# Shaping a minibinder for ribosome-binding factor A

The starting design is a 79-residue minibinder with three helices, and it has no reliably predicted position on its target, ribosome-binding factor A from Chloroflexota. Every structure and binding outcome here is computed rather than measured.

Target: MTRRQEQLNSQMMEILSTVVQSEMQDPRLQMLNVTRIQVNRDASHAMIYVVSLDKEHTPEEIETALGHAKGFLRSVLAQTLDLRHTPDLTFRYDKAAEGTERIMSLFDQIAEERSKNPPHFDEEPNE

Starting design: MLKKILKKQLIDFESVLEKAKKKGKSLDDISLIFIAYQIEIIEIVKENGGSEEIKQEYLSKLKKIHRKFRKKILEERKQ

Predicted starting complex, target first:
Amino acid sequence: MTRRQEQLNSQMMEILSTVVQSEMQDPRLQMLNVTRIQVNRDASHAMIYVVSLDKEHTPEEIETALGHAKGFLRSVLAQTLDLRHTPDLTFRYDKAAEGTERIMSLFDQIAEERSKNPPHFDEEPNE
Amino acid sequence: MLKKILKKQLIDFESVLEKAKKKGKSLDDISLIFIAYQIEIIEIVKENGGSEEIKQEYLSKLKKIHRKFRKKILEERKQ
Repeated sequence: MTRRQEQLNSQMMEILSTVVQSEMQDPRLQMLNVTRIQVNRDASHAMIYVVSLDKEHTPEEIETALGHAKGFLRSVLAQTLDLRHTPDLTFRYDKAAEGTERIMSLFDQIAEERSKNPPHFDEEPNE
Repeated sequence: MLKKILKKQLIDFESVLEKAKKKGKSLDDISLIFIAYQIEIIEIVKENGGSEEIKQEYLSKLKKIHRKFRKKILEERKQ
């Protein structure tokens, strides 16, 4: 990702996370998190990957809710970022991030020097 | 005390974020770390009978740490 794309990615992630948690009334979106954003080269399109910490709603229900909110979310991005061309948004549920494998691999890489103490997400010590 | 445990999680989160930055991890990887700590805070509050209010308070604190850290990375990469 280029420097400009990284900056846009971070700004979009901050705005979208805030808006979904504080300005949306839909209960399906209350525990939503953005895991990653892929913006194409000319910033005309952004793929936004999400996961819900609330397991009471299916990925399909969440994607449907986001589809209904797309216009609103795009408008907020346009106003907040002062973009000449606001990217079109596509939302996908990040089924890979819902599993722990990617997260555990990341923590292993971070703790490489001290591998005898790897973190475990669902089994963090209750010591 | 529940609040002491939660404060420790915030400190640990900052430490893990700094290590991830030093190892050159992407902004997407930073987001996964944030998600992992949100899950941990939710479980800690649940297991200790904490209120919805204290849960939201510490999730908000975690979010602020994450946001500041992302801005720091972006500023460093401008140079």

Substitutions are always in the binder, and each design is built on and compared with the running best.

## 1. Helices 2 and 3

Problem: What do Ser31Tyr, Arg70Gln, Lys71His and Arg77Glu do together?

Solution: They are predicted to impair binding. Neither design docks convincingly, so contacts cannot say why.

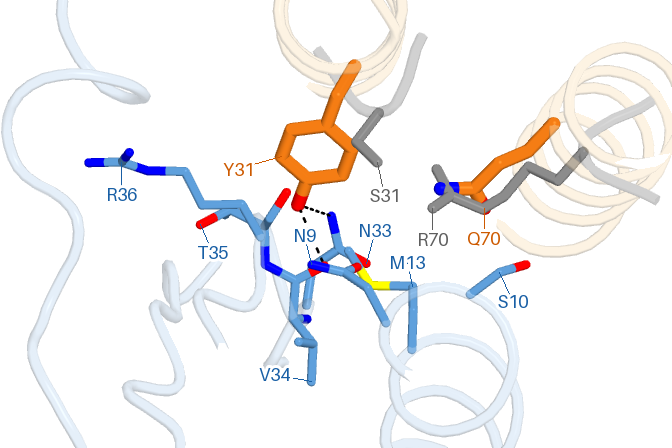
Ser31Tyr and Arg70Gln with target Met13, Asn33 and Val34; in close-ups, old side chains are gray, new ones orange and target residues blue. Throughout, dashed lines are the polar contacts of just the one model drawn; some don't hold up in repeat predictions, and the text doesn't count them.

## 2. Positions 31 and 34

Problem: How do Ser31Asn and Phe34His fare?

Solution: The modelled interface improves, making this the running best. A defined pose appears, with Asn31 hydrogen-bonding to the backbone of target Val34 and His34 grazing target Gln21 and Asn33. An amide suits an exposed strand edge, though either substitution could be responsible.

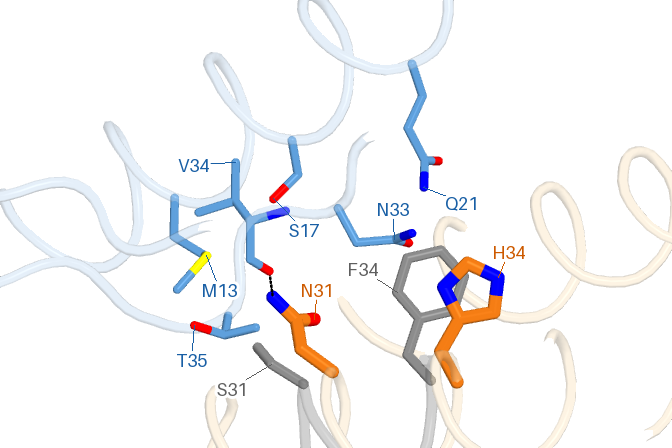
Ser31Asn and Phe34His with target Gln21, Asn33 and Val34.

## 3. An acid at 25

Problem: What follows from Lys25Glu?

Solution: Affinity is expected to fall. In the loop before helix 2, Lys25 lies against target Leu106 and hydrogen-bonds to target Gln109. With glutamate, the pose becomes uncertain.

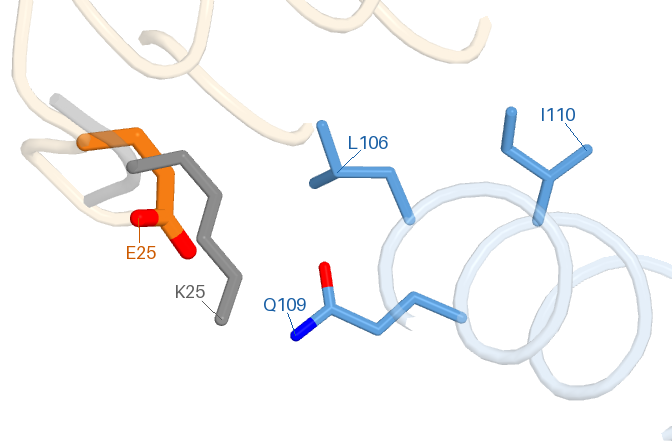
Lys25Glu with target Leu106 and Gln109.

## 4. An amide at 25

Problem: And Lys25Gln?

Solution: It is predicted to be harmful. A neutral residue also unsettles the pose, so glutamate's negative charge is probably not the whole explanation. Lysine's long stem and terminal amine may both matter.

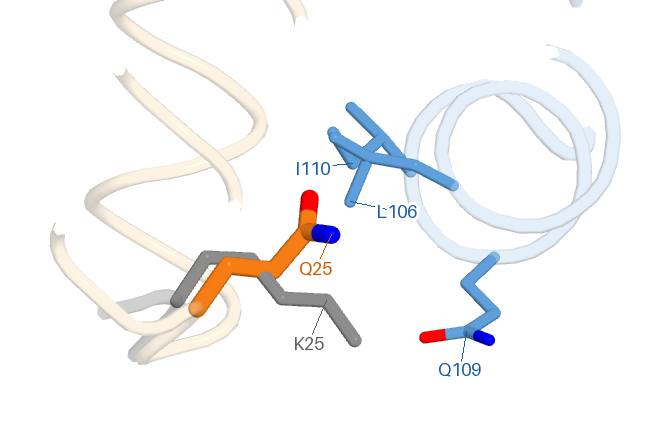
Lys25Gln, overlaid on the earlier pose, with target Leu106 and Gln109.

## 5. The loop and two helices

Problem: What about Lys25Met, Ile39Pro, Arg70Met and Lys71Arg?

Solution: The modelled interface deteriorates sharply, leaving no dependable pose. Lys25 is gone again, along with Ile39, which packs against target Leu53, and Lys71, which forms a salt bridge with target Glu14. Proline may also disrupt helix 2, but the effects cannot be separated.

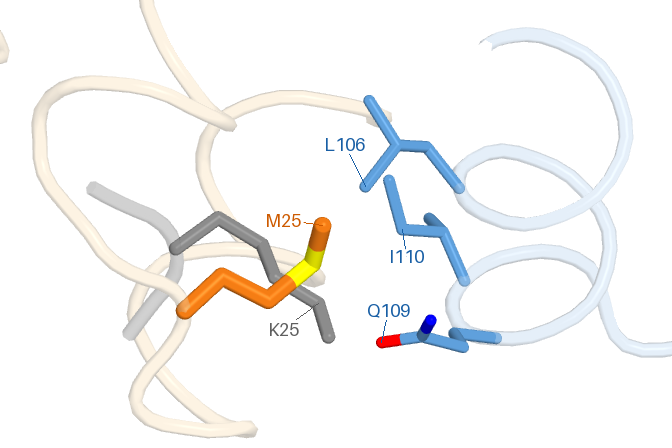
Lys25Met with target Leu106 and Gln109.

## 6. Helices 1 and 2

Problem: What comes of Asp12Ser, Leu32Ile, Ile33Val and Glu40Asp?

Solution: Predicted binding hardly changes, and the running best stays. As the pose shifts, Ile32 adds target Leu106, while Val33 trades target Ile110 for Phe107. Binder Asp29 gains a salt bridge to target Arg102, but Asn31 loses its backbone bond. Gains and losses may cancel.

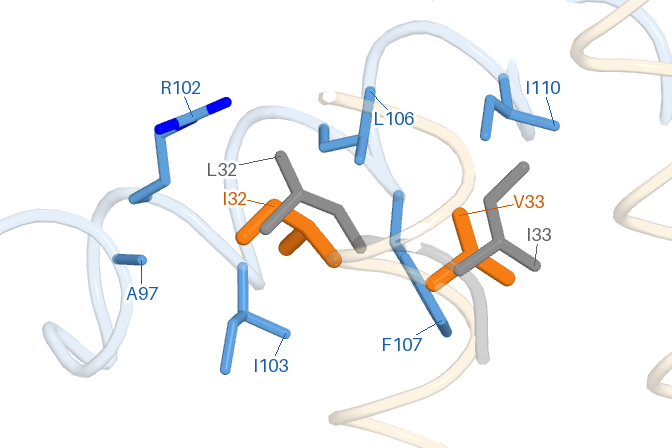
Leu32Ile and Ile33Val with target Arg102, Leu106, Phe107 and Ile110.

## 7. Positions 23 and 63

Problem: How does the binder respond to Lys23Trp and Lys63Ser?

Solution: The pair is predicted to impair binding severely, and docking becomes unreliable. Lys23 rests on target Ile110, while Lys63 hydrogen-bonds to the backbone of target Gln21. Tryptophan may be too bulky, or serine too short.

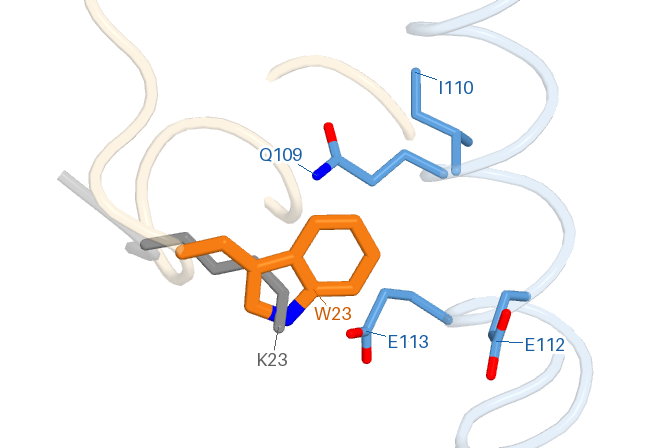
Lys23Trp with target Ile110 and Glu112.

## 8. Positions 59 and 63

Problem: What if Lys63Ser comes with Leu59Val?

Solution: Expected affinity drops steeply, again without a settled pose. Leu59 packs against target Met31, which valine may not reach. Lys63Ser is common to this design and the previous one, making it a suspect, though it is never tested alone.

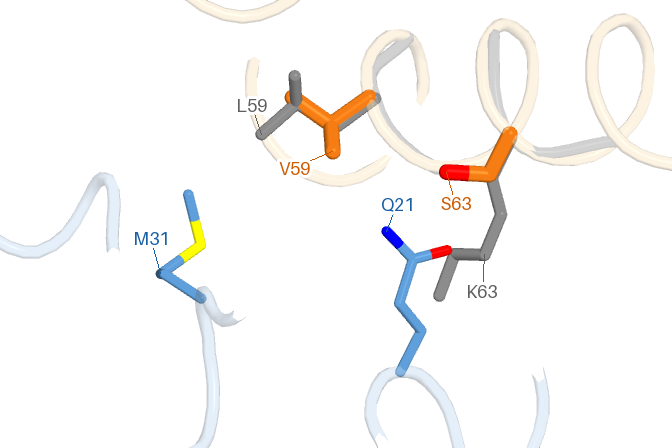
Lys63Ser and Leu59Val, overlaid on the earlier pose, with target Gln21 and Met31.

## 9. Position 28

Problem: What does Asp28Glu, one extra methylene, do?

Solution: It is expected to enhance affinity greatly and is carried forward. Early in helix 2, Asp28 packs against target Arg36; Glu28 also reaches target Met13. Binder Arg70 now settles against target Glu14. With charge unchanged, length is the likely cause.

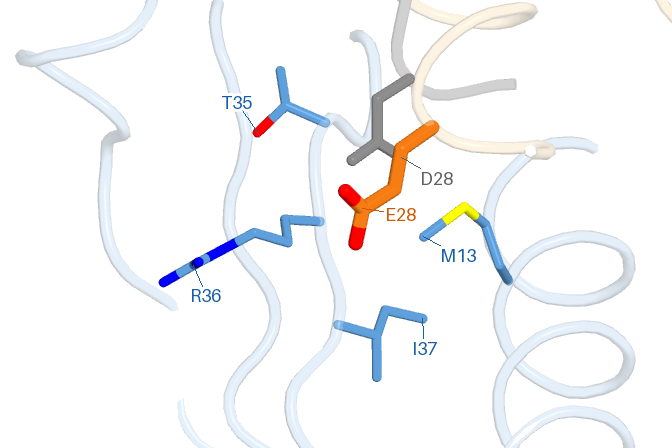
Asp28Glu with target Met13 and Arg36.

## 10. Position 31

Problem: What is the effect of Asn31Val?

Solution: The modelled interface deteriorates greatly. In the running best, Asn31 hydrogen-bonds to target Ser17 and the Val34 backbone. Valine's side chain can do neither and only brushes the surface. Binder Leu27 and Ile35 lose packing too, suggesting that asparagine anchors the helix.

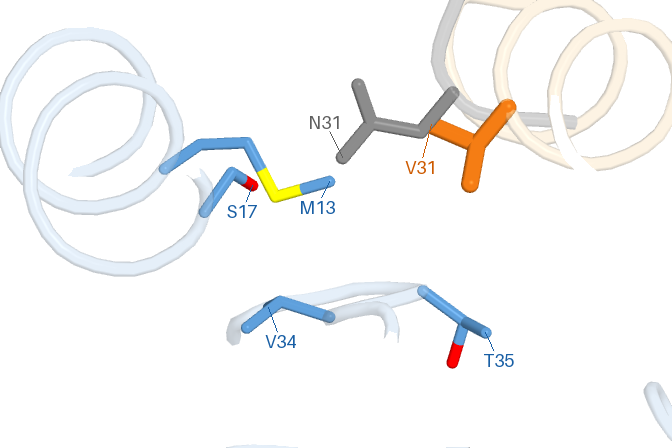
Asn31Val with target Met13, Ser17 and Val34.

## 11. All three helices

Problem: How do Asp12Glu, Glu28Gln, Glu40His and Arg77Phe play out?

Solution: Together they are predicted to be harmful. Glu12 gains a salt bridge to target Arg114 and Phe77 meets target Ser10, while Gln28 keeps target Arg36 but loses Met13. Added contacts do not guarantee improvement, and no single cause is established.

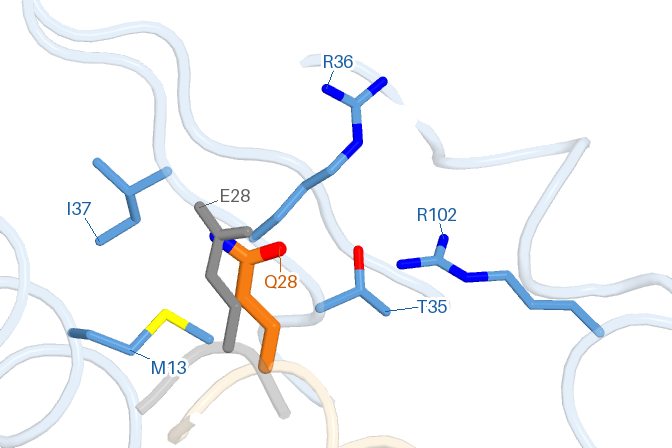
Glu28Gln with target Met13 and Arg36.

## 12. The tail

Problem: What happens with Lys78Asn?

Solution: It is predicted to be harmless but no help, and is not kept. Lys78 has no lasting target contact and Asn78 only skims target Gln7, so this position seems peripheral.

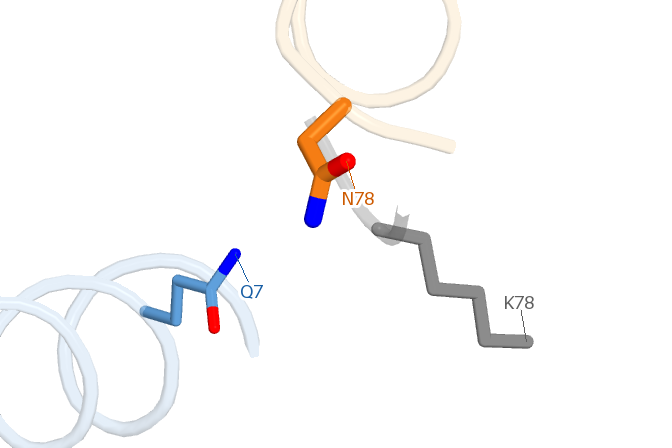
Lys78Asn with target Gln7.

## 13. Helix 2 and the binder's end

Problem: Where do Glu28Asp, His34Phe, Arg77Ala and Lys78Asp lead?

Solution: Predicted binding is far weaker, with no trustworthy pose. Arg77 and Lys78 have no regular target partners, so suspicion falls on the two reversions, particularly the shortening at 28 that undoes design 9.

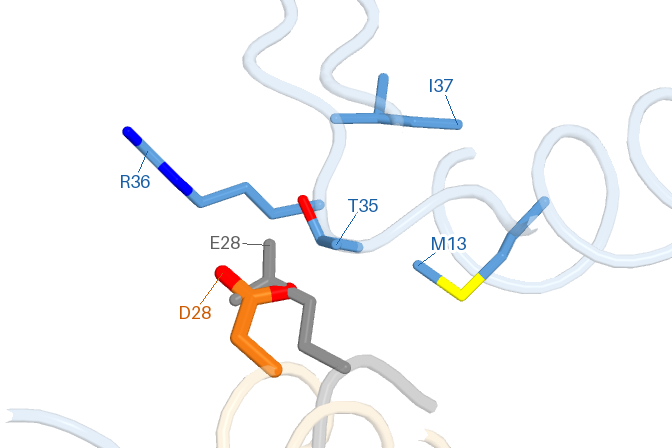
Glu28Asp with target Met13 and Arg36.

## 14. Positions 29 and 74

Problem: What do Asp29Ala and Leu74Val change?

Solution: Expected affinity holds about level, and neither is kept. Ala29 exchanges a salt bridge with target Arg102 for packing on target Leu106. Val74 retains target Glu14 but loses Ser10. Binder His34 gains a hydrogen bond to target Gln21, perhaps compensating.

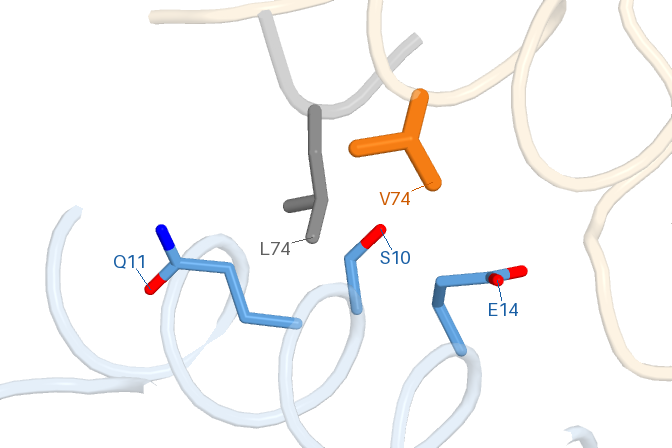
Leu74Val with target Ser10 and Glu14.

## 15. Positions 12, 31, 66 and 67

Problem: What results from Asp12Gln, Asn31Trp, His66Gln and Arg67Ser?

Solution: They are predicted to be very harmful, and no firm pose survives. Asn31's hydrogen-bonding amide is gone, as is Arg67, which lies against target Thr18. Given design 10, tryptophan at 31 is a plausible cause.

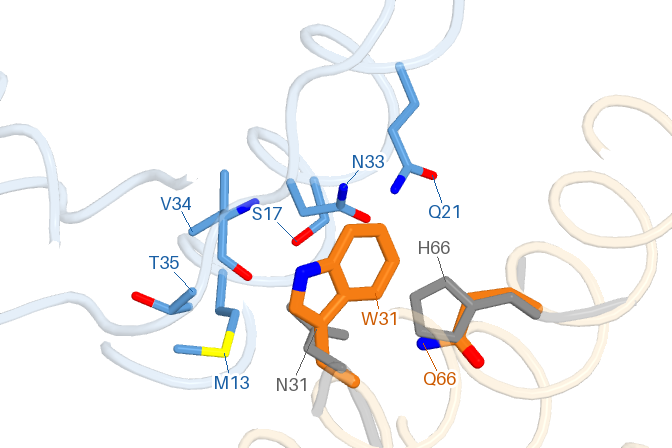
Asn31Trp and His66Gln, overlaid on the earlier pose, with target Ser17, Gln21 and Val34.

## 16. Positions 16, 28, 32 and 35

Problem: How do Val16Thr, Glu28Gln, Leu32Gln and Ile35Val fare?

Solution: The set is predicted to improve binding and becomes the running best. Thr16 gains packing on target Phe107, and Val35 preserves contact with target Asn33 and Val51. Gln28 loses target Met13, while Gln32 keeps target Arg102 but loses Ile103. These contacts do not clearly explain the gain. Glu28Gln also appears in design 11, so context seems to matter.

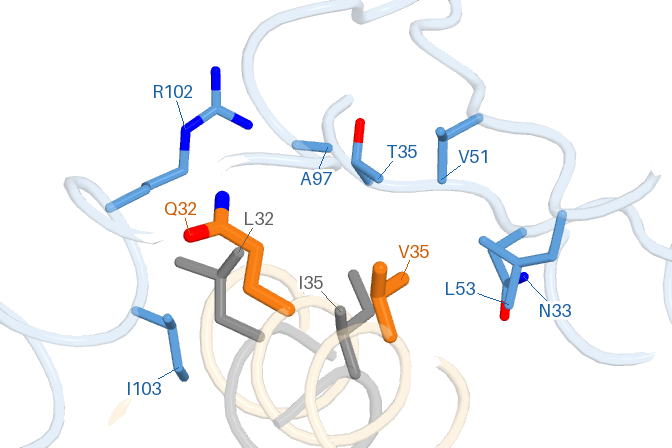
Leu32Gln and Ile35Val with target Asn33, Val51, Arg102 and Ile103.

## What the target wants

Design 16 is the overall best, with a confidently modelled interface and far better predicted binding than the start. It carries Val16Thr, Asp28Gln, Ser31Asn, Leu32Gln, Phe34His and Ile35Val.

Final design: MLKKILKKQLIDFESTLEKAKKKGKSLQDINQIHVAYQIEIIEIVKENGGSEEIKQEYLSKLKKIHRKFRKKILEERKQ

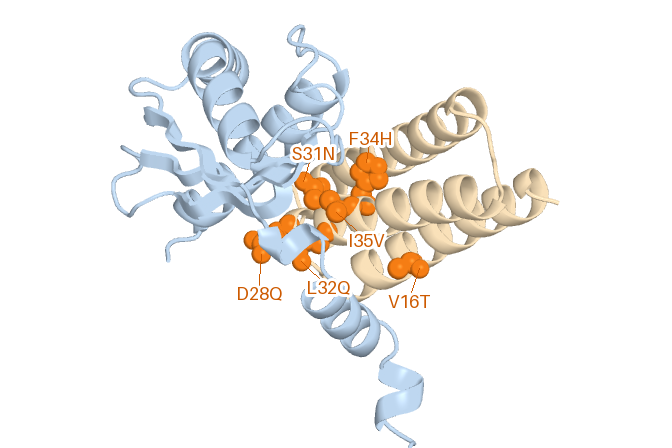
The final complex, target pale blue and binder pale orange, with side chains that differ from the start as orange spheres.

The predictions favor asparagine at binder position 31, bonding to target Ser17 and the Val34 backbone, and lysine at 25, beside target Leu106 and Gln109. At 28, against target Arg36, they favor glutamate over aspartate, with glutamine acceptable in the final combination.

Modelled packing supplies much of the rest. The binder's aliphatic Val35, Ile39 and Ile42 cover the target's Val51 and Leu53 patch. Binder Thr16, Ala20, Ile33, Ala36 and Tyr37 meet the hydrophobic target face of Ile103, Leu106, Phe107 and Ile110. On helix 3, long basic side chains suit the polar surface: Lys63 bonds to target Gln21, and Arg70 and Lys71 pair with target Glu14.

The predictions argue against hydrophobic or bulky residues at 31, replacing Lys25, and shortening 28. With less certainty, because these come only in combinations, they also discourage serine at 63 and proline within helix 2.